Scientist: The target is a DUF5655 domain-containing protein from a Bacillota bacterium: MDWYFTGSEWALPLFEAARQAILEAAGPGGSMTVQKTQIAFRIGPPGGCRPLQFAFLWLPRDGRRLPRAEGRPQRYLALTFGLGRREENPRIAAASEPYPGRFTHHMPLGAPSDLDETVRSWLREAAVFAVEKQRRRK

The starting nanobody, numbered sequentially along its chain, is: EVQLVESGGGLVQPGGSLRLSCAASGYTVSTGTNGWYRQAPGKGREFVAAIFWDGSTDYADSVKGRFTISRDNSKNTVYLQMNSLRAEDTAVYYCAAFVSTKTASIYWGQGTQVTVSS

Backbone model:
Amino acid sequence: MDWYFTGSEWALPLFEAARQAILEAAGPGGSMTVQKTQIAFRIGPPGGCRPLQFAFLWLPRDGRRLPRAEGRPQRYLALTFGLGRREENPRIAAASEPYPGRFTHHMPLGAPSDLDETVRSWLREAAVFAVEKQRRRK
Amino acid sequence: EVQLVESGGGLVQPGGSLRLSCAASGYTVSTGTNGWYRQAPGKGREFVAAIFWDGSTDYADSVKGRFTISRDNSKNTVYLQMNSLRAEDTAVYYCAAFVSTKTASIYWGQGTQVTVSS
């Protein structure tokens, strides 16, 4: 984990709070992989179906950033998750529908306490949606 | 080497108070960020409170107004004062240190049990 946050160690407390919340929502089959530009979280049994990504954490760098909005923290760790519906909460900084019925949501995390029950509920819904999406693949 | 040792856990009735201590060595608490996390049986570890290098604090909504994080730089120790305890506060409490070293690491104590039971 050390290399992803090199030069951005201020984000480590945010990352740890987010990691705990995301893995709790994923349950025992959840896993984490550090990728080039983000940290991906997956659901899926180790020996079963292909693990499905359902949430991501990323630092705003290399031109990737959330839209500027009133109340967005100046420094943030971004959380991305998918739902089968569009969430209209003001904490969502951006949302898109890359595939019909699949809505990607992005929000900033500015403090560990931002991992509150509202966000935890969205993460649980995202985990359920990932499983439902896999069951519908045909 | 960074080491964290929690103490002060125990059995307490609902509405009671406890103060947890986290004695730190291998770094100076005033130069880093410390946090408290907790893990209830069968659940994941969750954020409780943090005190940052600049002295500012952050709390999970479930503990705001009841818990206070602080530090004593002369003892290199971080505290969690827990008031108005509830059954849902029952957990193992872990001290965390977010230390900016050449490896940029998160360090954990071994945990101290808090049980709130009537």

Colleague: All structures and changes in binding here are predictions, not measurements.

Scientist: What does S105L, in the binder's CDR3, do?

Colleague: It is predicted to be damaging. Ser105 only grazes the target's Asp2, whereas leucine reaches target Trp3 and Leu12, and binder Asp58 gains contact with target Pro112. However, framework Tyr37 loses its hydrogen bond to the backbone of target Ala17, which may outweigh the added packing. The starting design remains the current lead.

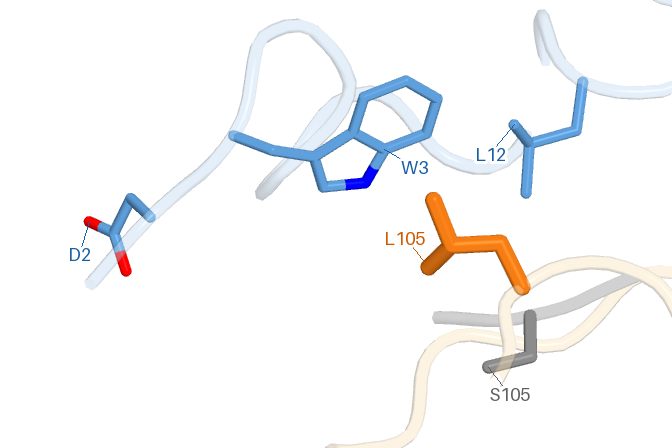
S105L near target Asp2, Trp3 and Leu12, with the old side chain gray, the new one orange and target residues blue. Dashes in these pictures mark polar contacts in a single prediction; only those that persist from model to model count as bonds in the text.

Scientist: And D58F, in CDR2?

Colleague: That swap is predicted to be severely damaging. Asp58 hydrogen-bonds to the target's Ser113, including its backbone. A phenyl ring is bulkier and cannot supply those bonds, which probably explains why the mutant has no reliable binding pose.

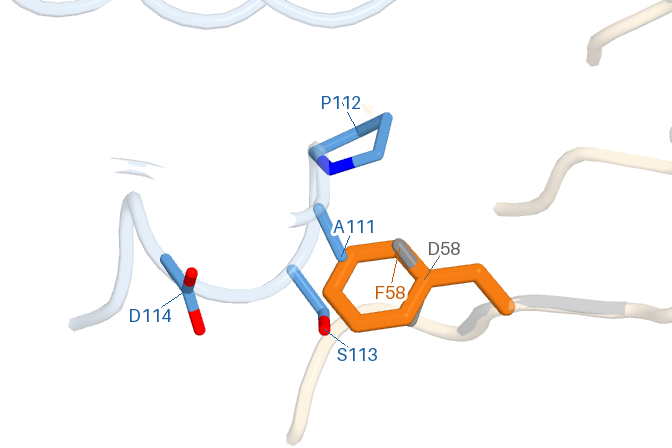
D58F overlaid on the earlier pose, near target Pro112 and Ser113.

Scientist: What about S100L with S105T, both in CDR3?

Colleague: Together they are predicted to be very damaging. The serines lie at the margin, Ser100 brushing target Glu9 and Ser105 target Asp2. Such light contacts don't explain why the mutant can no longer be placed with confidence.

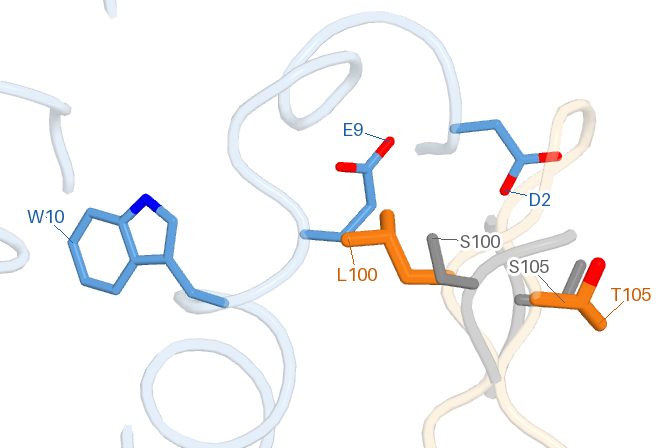
S100L and S105T overlaid on the earlier pose, near target Asp2, Glu9 and Trp10.

Scientist: How does F52M, in CDR2, fare?

Colleague: It is predicted to be advantageous and becomes the current lead. Methionine rests against the target's Pro13 and Pro112, as phenylalanine does. The gains are nearby: binder Trp53 now meets target Trp10 and Arg75, and binder Asp58 meets Pro112. A slimmer, flexible hydrophobic chain may let the loop settle closer.

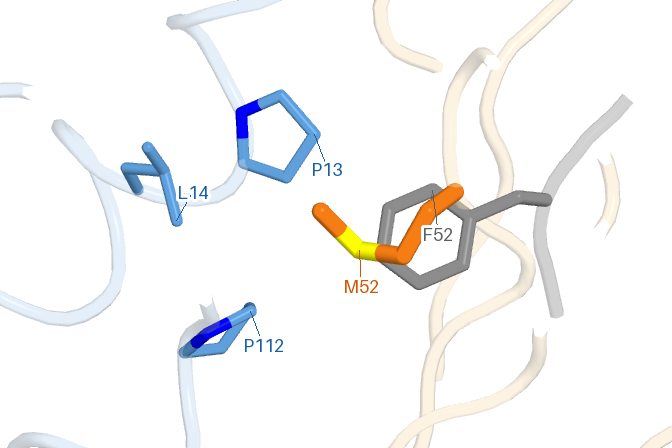
F52M near target Pro13, Leu14 and Pro112.

Scientist: Suppose we add T33A in CDR1 and S105I in CDR3?

Colleague: The pair is predicted to be advantageous, and both swaps join F52M in the current lead. Alanine has less contact with target Pro13 than threonine. Ser105, which in the F52M design hydrogen-bonds to target Trp3 and lies against Trp3 and Leu12, gives way to an isoleucine with no consistent partner. Meanwhile, binder Trp53 trades target Arg75 for Glu9 and Pro13. That shift may be the benefit, but neither swap can be credited alone.

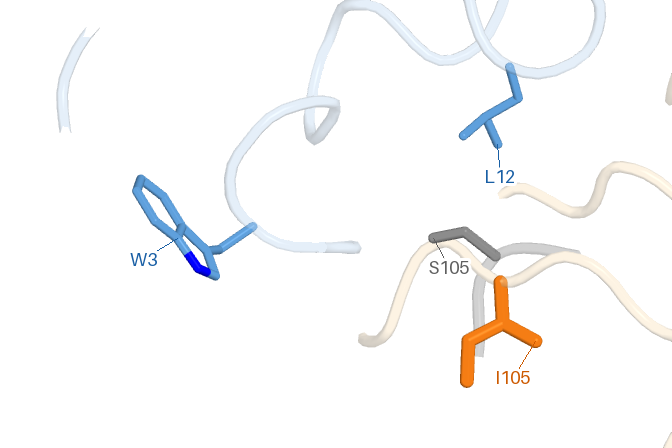
S105I near target Trp3 and Leu12.

Scientist: What happens with D58P plus I106F, in CDR3?

Colleague: This mutant is predicted to be highly damaging and has no dependable pose. Proline cannot reproduce Asp58's hydrogen bonds to target Ser113, while a rigid ring may fit poorly where Ile106 lies against target Leu12 and Glu16. Either could be responsible.

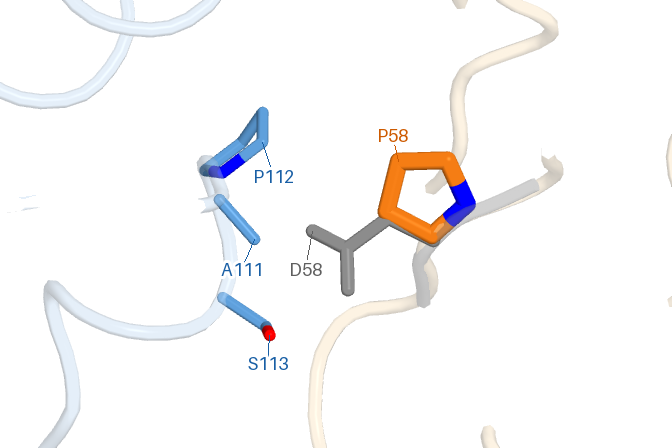
D58P overlaid on the earlier pose, near target Ala111, Pro112 and Ser113.

Scientist: And Y59L, in CDR2, with S100L?

Colleague: The combination is predicted to be strongly damaging, leaving the binder's placement uncertain. Tyr59 only skims target Ser113, but in the current lead Ser100 hydrogen-bonds to target Glu9. Leucine has no hydroxyl for that bond, though the earlier S100L mutant suffers without having it to lose, so bulk may also matter.

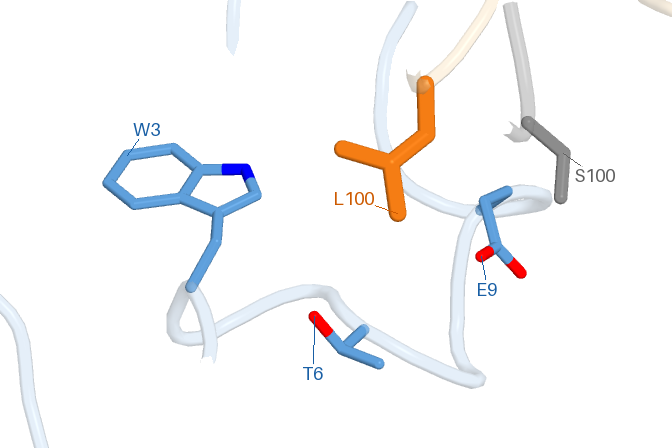
S100L near target Trp3, Thr6 and Glu9.

Scientist: What if M52F restores the phenylalanine, alongside W53T?

Colleague: That is predicted to be very damaging. Phe52 keeps contact with target Pro13 and Pro112, but the small threonine gives up Trp53's spread across target Glu9, Trp10, Leu12 and Pro13. Losing that cover on a largely hydrophobic helix surface plausibly adds to the cost of undoing a helpful swap.

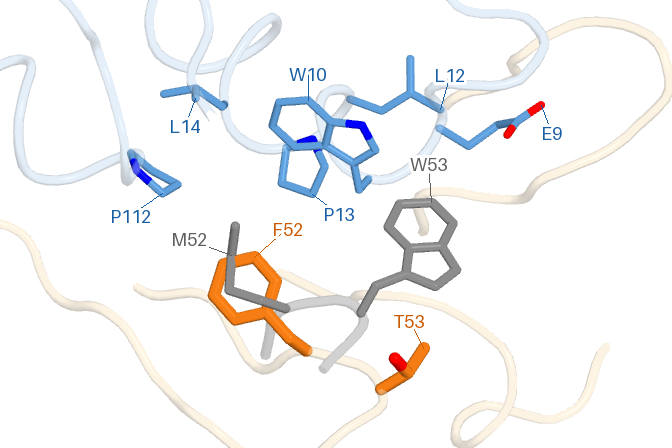
M52F and W53T near target Glu9, Trp10, Leu12, Pro13 and Pro112.

Scientist: How about Y59N with A104I, in CDR3?

Colleague: They are predicted to be heavily damaging. Asparagine grazes target Ser113 just as tyrosine does. Ala104 lightly touches target Thr6, Glu9 and Leu12, while isoleucine only brushes Asp2. The branched chain might displace CDR3, but these faint contacts don't account for so large an effect.

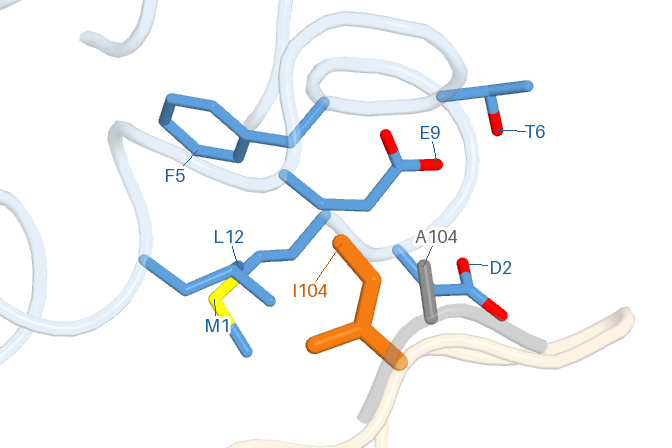
A104I near target Asp2, Thr6, Glu9 and Leu12.

Scientist: Does D58E with F98Y, in CDR3, change much?

Colleague: Yes, it is predicted to be severely damaging, with no trustworthy pose. Glutamate keeps the charge but may overreach target Ser113. Phe98 sits against target Leu12, Pro13 and Glu16, where an added hydroxyl could be hard to accommodate. This mutant cannot separate those explanations.

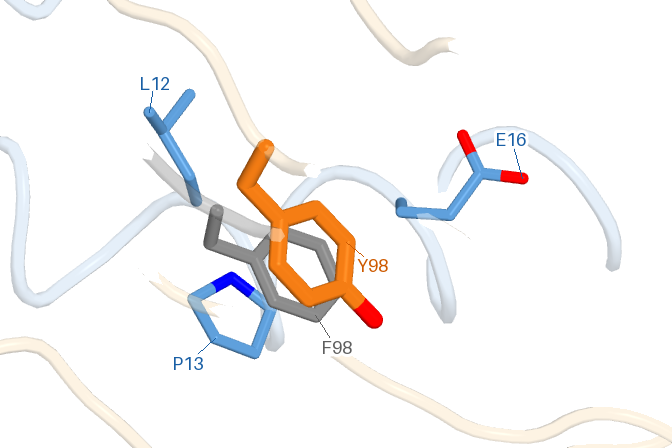
F98Y near target Leu12, Pro13 and Glu16.

Scientist: And F98Y paired with W53L?

Colleague: This too is predicted to be very damaging, and the pose is again unresolved. Leucine is hydrophobic but lacks Trp53's broad face for the target helix around Trp10 and Pro13. The recurrence of Tyr98 casts suspicion on it, without isolating it.

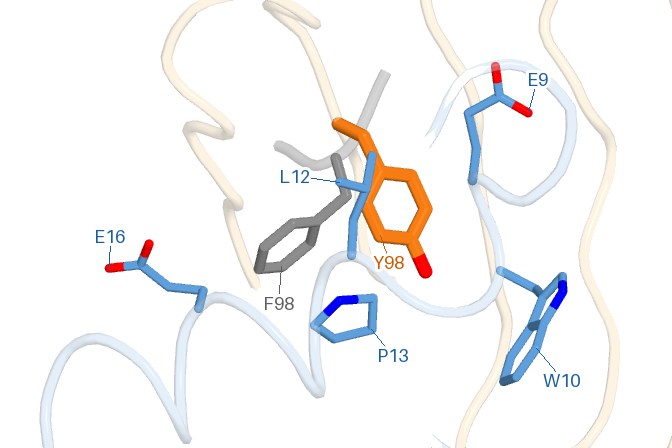
F98Y near target Glu9, Trp10, Leu12, Pro13 and Glu16.

Scientist: What about W53F alone?

Colleague: It is predicted to be tolerated, with essentially no change. Phenylalanine loses target Leu12 but still covers Glu9, Trp10 and Pro13, suggesting that an aromatic face provides most of what is needed. The current lead keeps Trp53.

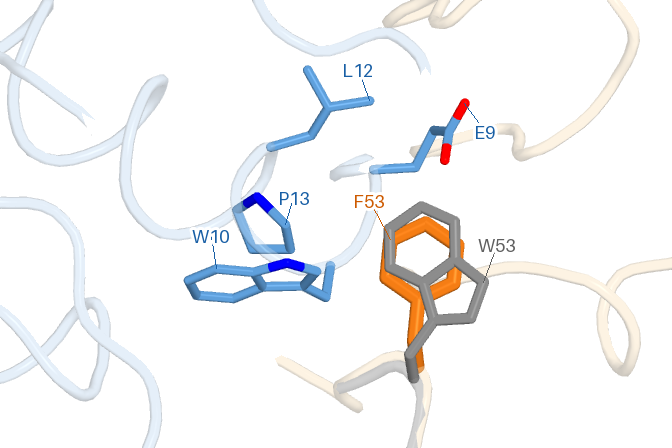
W53F near target Glu9, Trp10, Leu12 and Pro13.

Scientist: What does I106R do?

Colleague: The swap is predicted to be damaging. Arginine forms salt bridges with target Asp2 and Glu16, and binder Ile105 picks up Asp2. But position 106 loses target Leu12 and brings a positive charge close to target Arg19, while binder Tyr37 loses its packing against target Ala17. Exposed salt bridges may not repay that repulsion and lost hydrophobic contact.

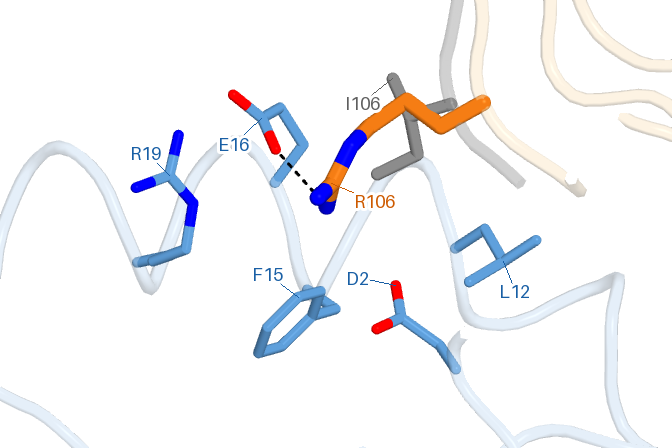
I106R near target Asp2, Leu12, Glu16 and Arg19.

Scientist: And Y59S together with T103Y, in CDR3?

Colleague: They are predicted to be tolerated, performing about like the current lead, which stays. Ser59 remains at the fringe of target Ser113. Tyr103 leans on target Asp2, which threonine only brushes, but that peripheral contact brings no evident net gain.

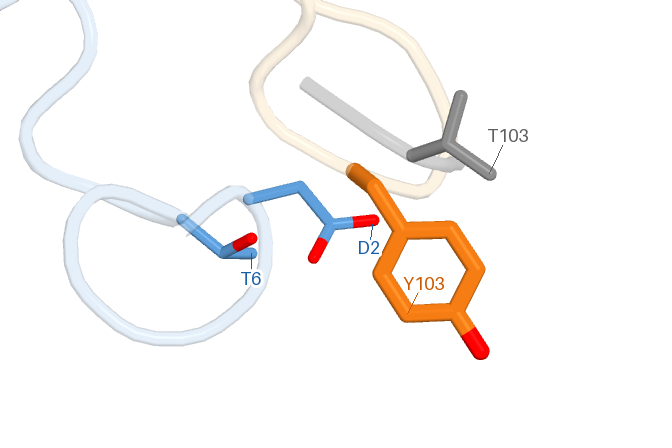
T103Y near target Asp2 and Thr6.

Scientist: How do F98L and S100P fare together?

Colleague: They are predicted to be highly damaging, and no convincing pose emerges. Leucine removes the ring lying against target Leu12, Pro13 and Glu16. Proline removes the hydroxyl that bonds to target Glu9 and may also distort CDR3.

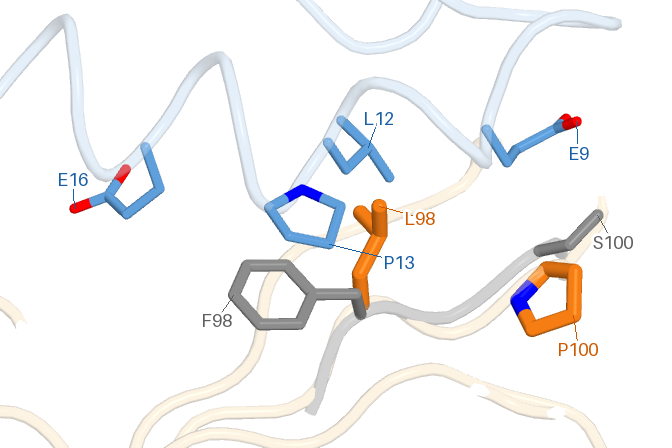
F98L and S100P overlaid on the earlier pose, near target Glu9, Leu12, Pro13 and Glu16.

Scientist: What about Y59F by itself?

Colleague: Dropping that hydroxyl is predicted to be tolerated, with no real gain, so the current lead is unchanged. Either ring merely skims target Ser113. Elsewhere, binder Asp58 gains target Ala111, while binder Tyr37 and Trp53 lose packing against target Ala17 and Pro13, respectively.

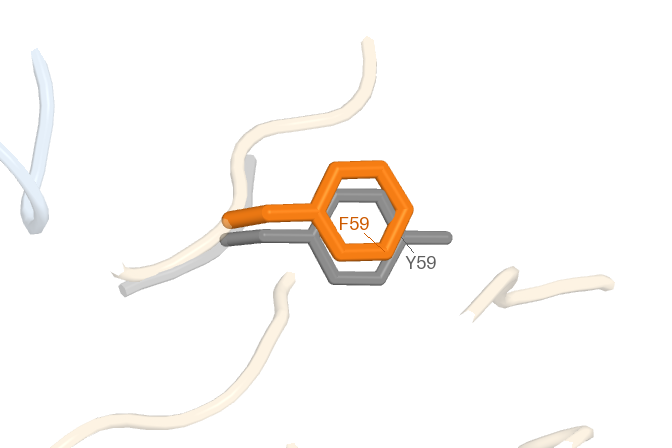
Y59F, with no target residue close enough to be drawn.

Scientist: And M52F combined with S100W?

Colleague: That mutant is predicted to be strongly damaging, without a reliable pose. It gives up the flexible methionine against target Pro13 and Pro112, and replaces the small serine bonded to target Glu9 with a bulky indole. Since the starting design holds a pose with Phe52, crowding by Trp100 is a reasonable suspicion.

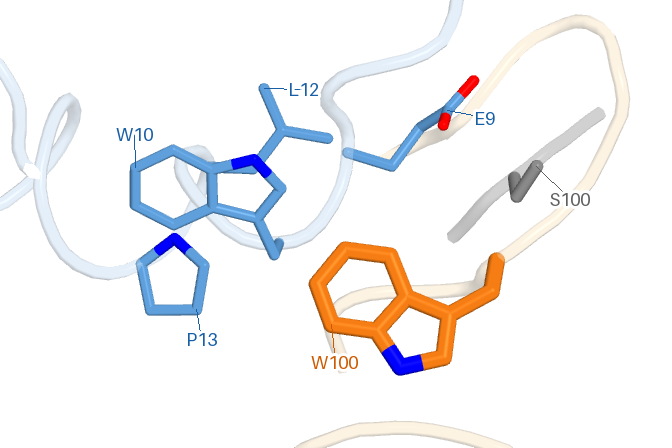
S100W near target Glu9, Trp10, Leu12 and Pro13.

Scientist: What happens with D58Y and F98H?

Colleague: The pair is predicted to be severely damaging, with the binding position left uncertain. Tyrosine is unlikely to match aspartate's compact hydrogen bonding to target Ser113, and histidine puts a more polar ring beside target Leu12 and Pro13. Both could contribute.

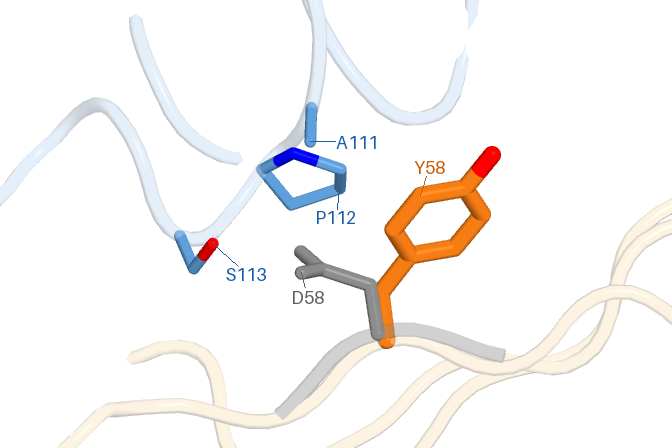
D58Y overlaid on the earlier pose, near target Ala111, Pro112 and Ser113.

Scientist: Which design is best overall?

Colleague: The current lead, carrying T33A, F52M and S105I. It has a confidently modelled interface and is predicted to be a large improvement on the start. Its sequence is: EVQLVESGGGLVQPGGSLRLSCAASGYTVSTGANGWYRQAPGKGREFVAAIMWDGSTDYADSVKGRFTISRDNSKNTVYLQMNSLRAEDTAVYYCAAFVSTKTAIIYWGQGTQVTVSS

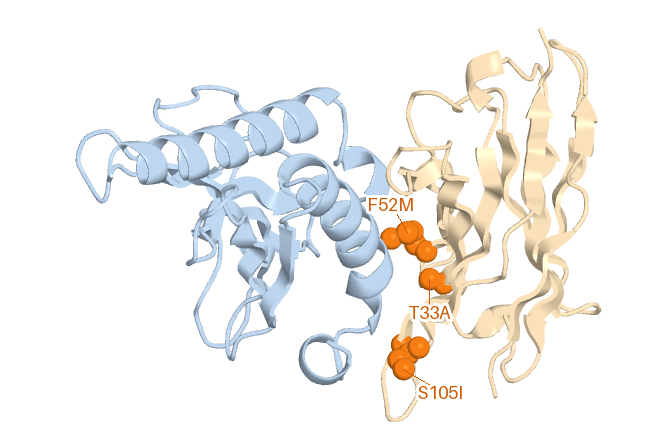
The final complex, with the target pale blue, the binder pale orange and side chains that differ from the start as orange spheres.

Scientist: So what does this target want from a binder?

Colleague: The predictions favor hydrophobic cover on the target helix from Glu9 to Gln20, with a polar anchor at its Ser113. On the binder, that means flexible methionine at 52, tryptophan or phenylalanine at 53, isoleucine at 106 and short, hydrogen-bonding aspartate at 58. Phe98 and Ser100 also look worth keeping, although neither is changed alone. Ala33 and Ile105 are favored as a pair, and position 59 accepts some variation.

The framework contributes too, though it is never varied: binder Tyr37, Arg45 and Trp108 meet the target between Glu16 and Gln20, and binder Phe47 covers target Pro112 and Ser113.

The predictions argue against replacing the binder's Asp58, adding bulk at 100, losing the aromatic ring at 53 or placing a positive charge at 106, near target Arg19. Extra contacts around the target's Asp2 and Trp3 bring no predicted gain, so preserving the central fit matters more than reaching for them.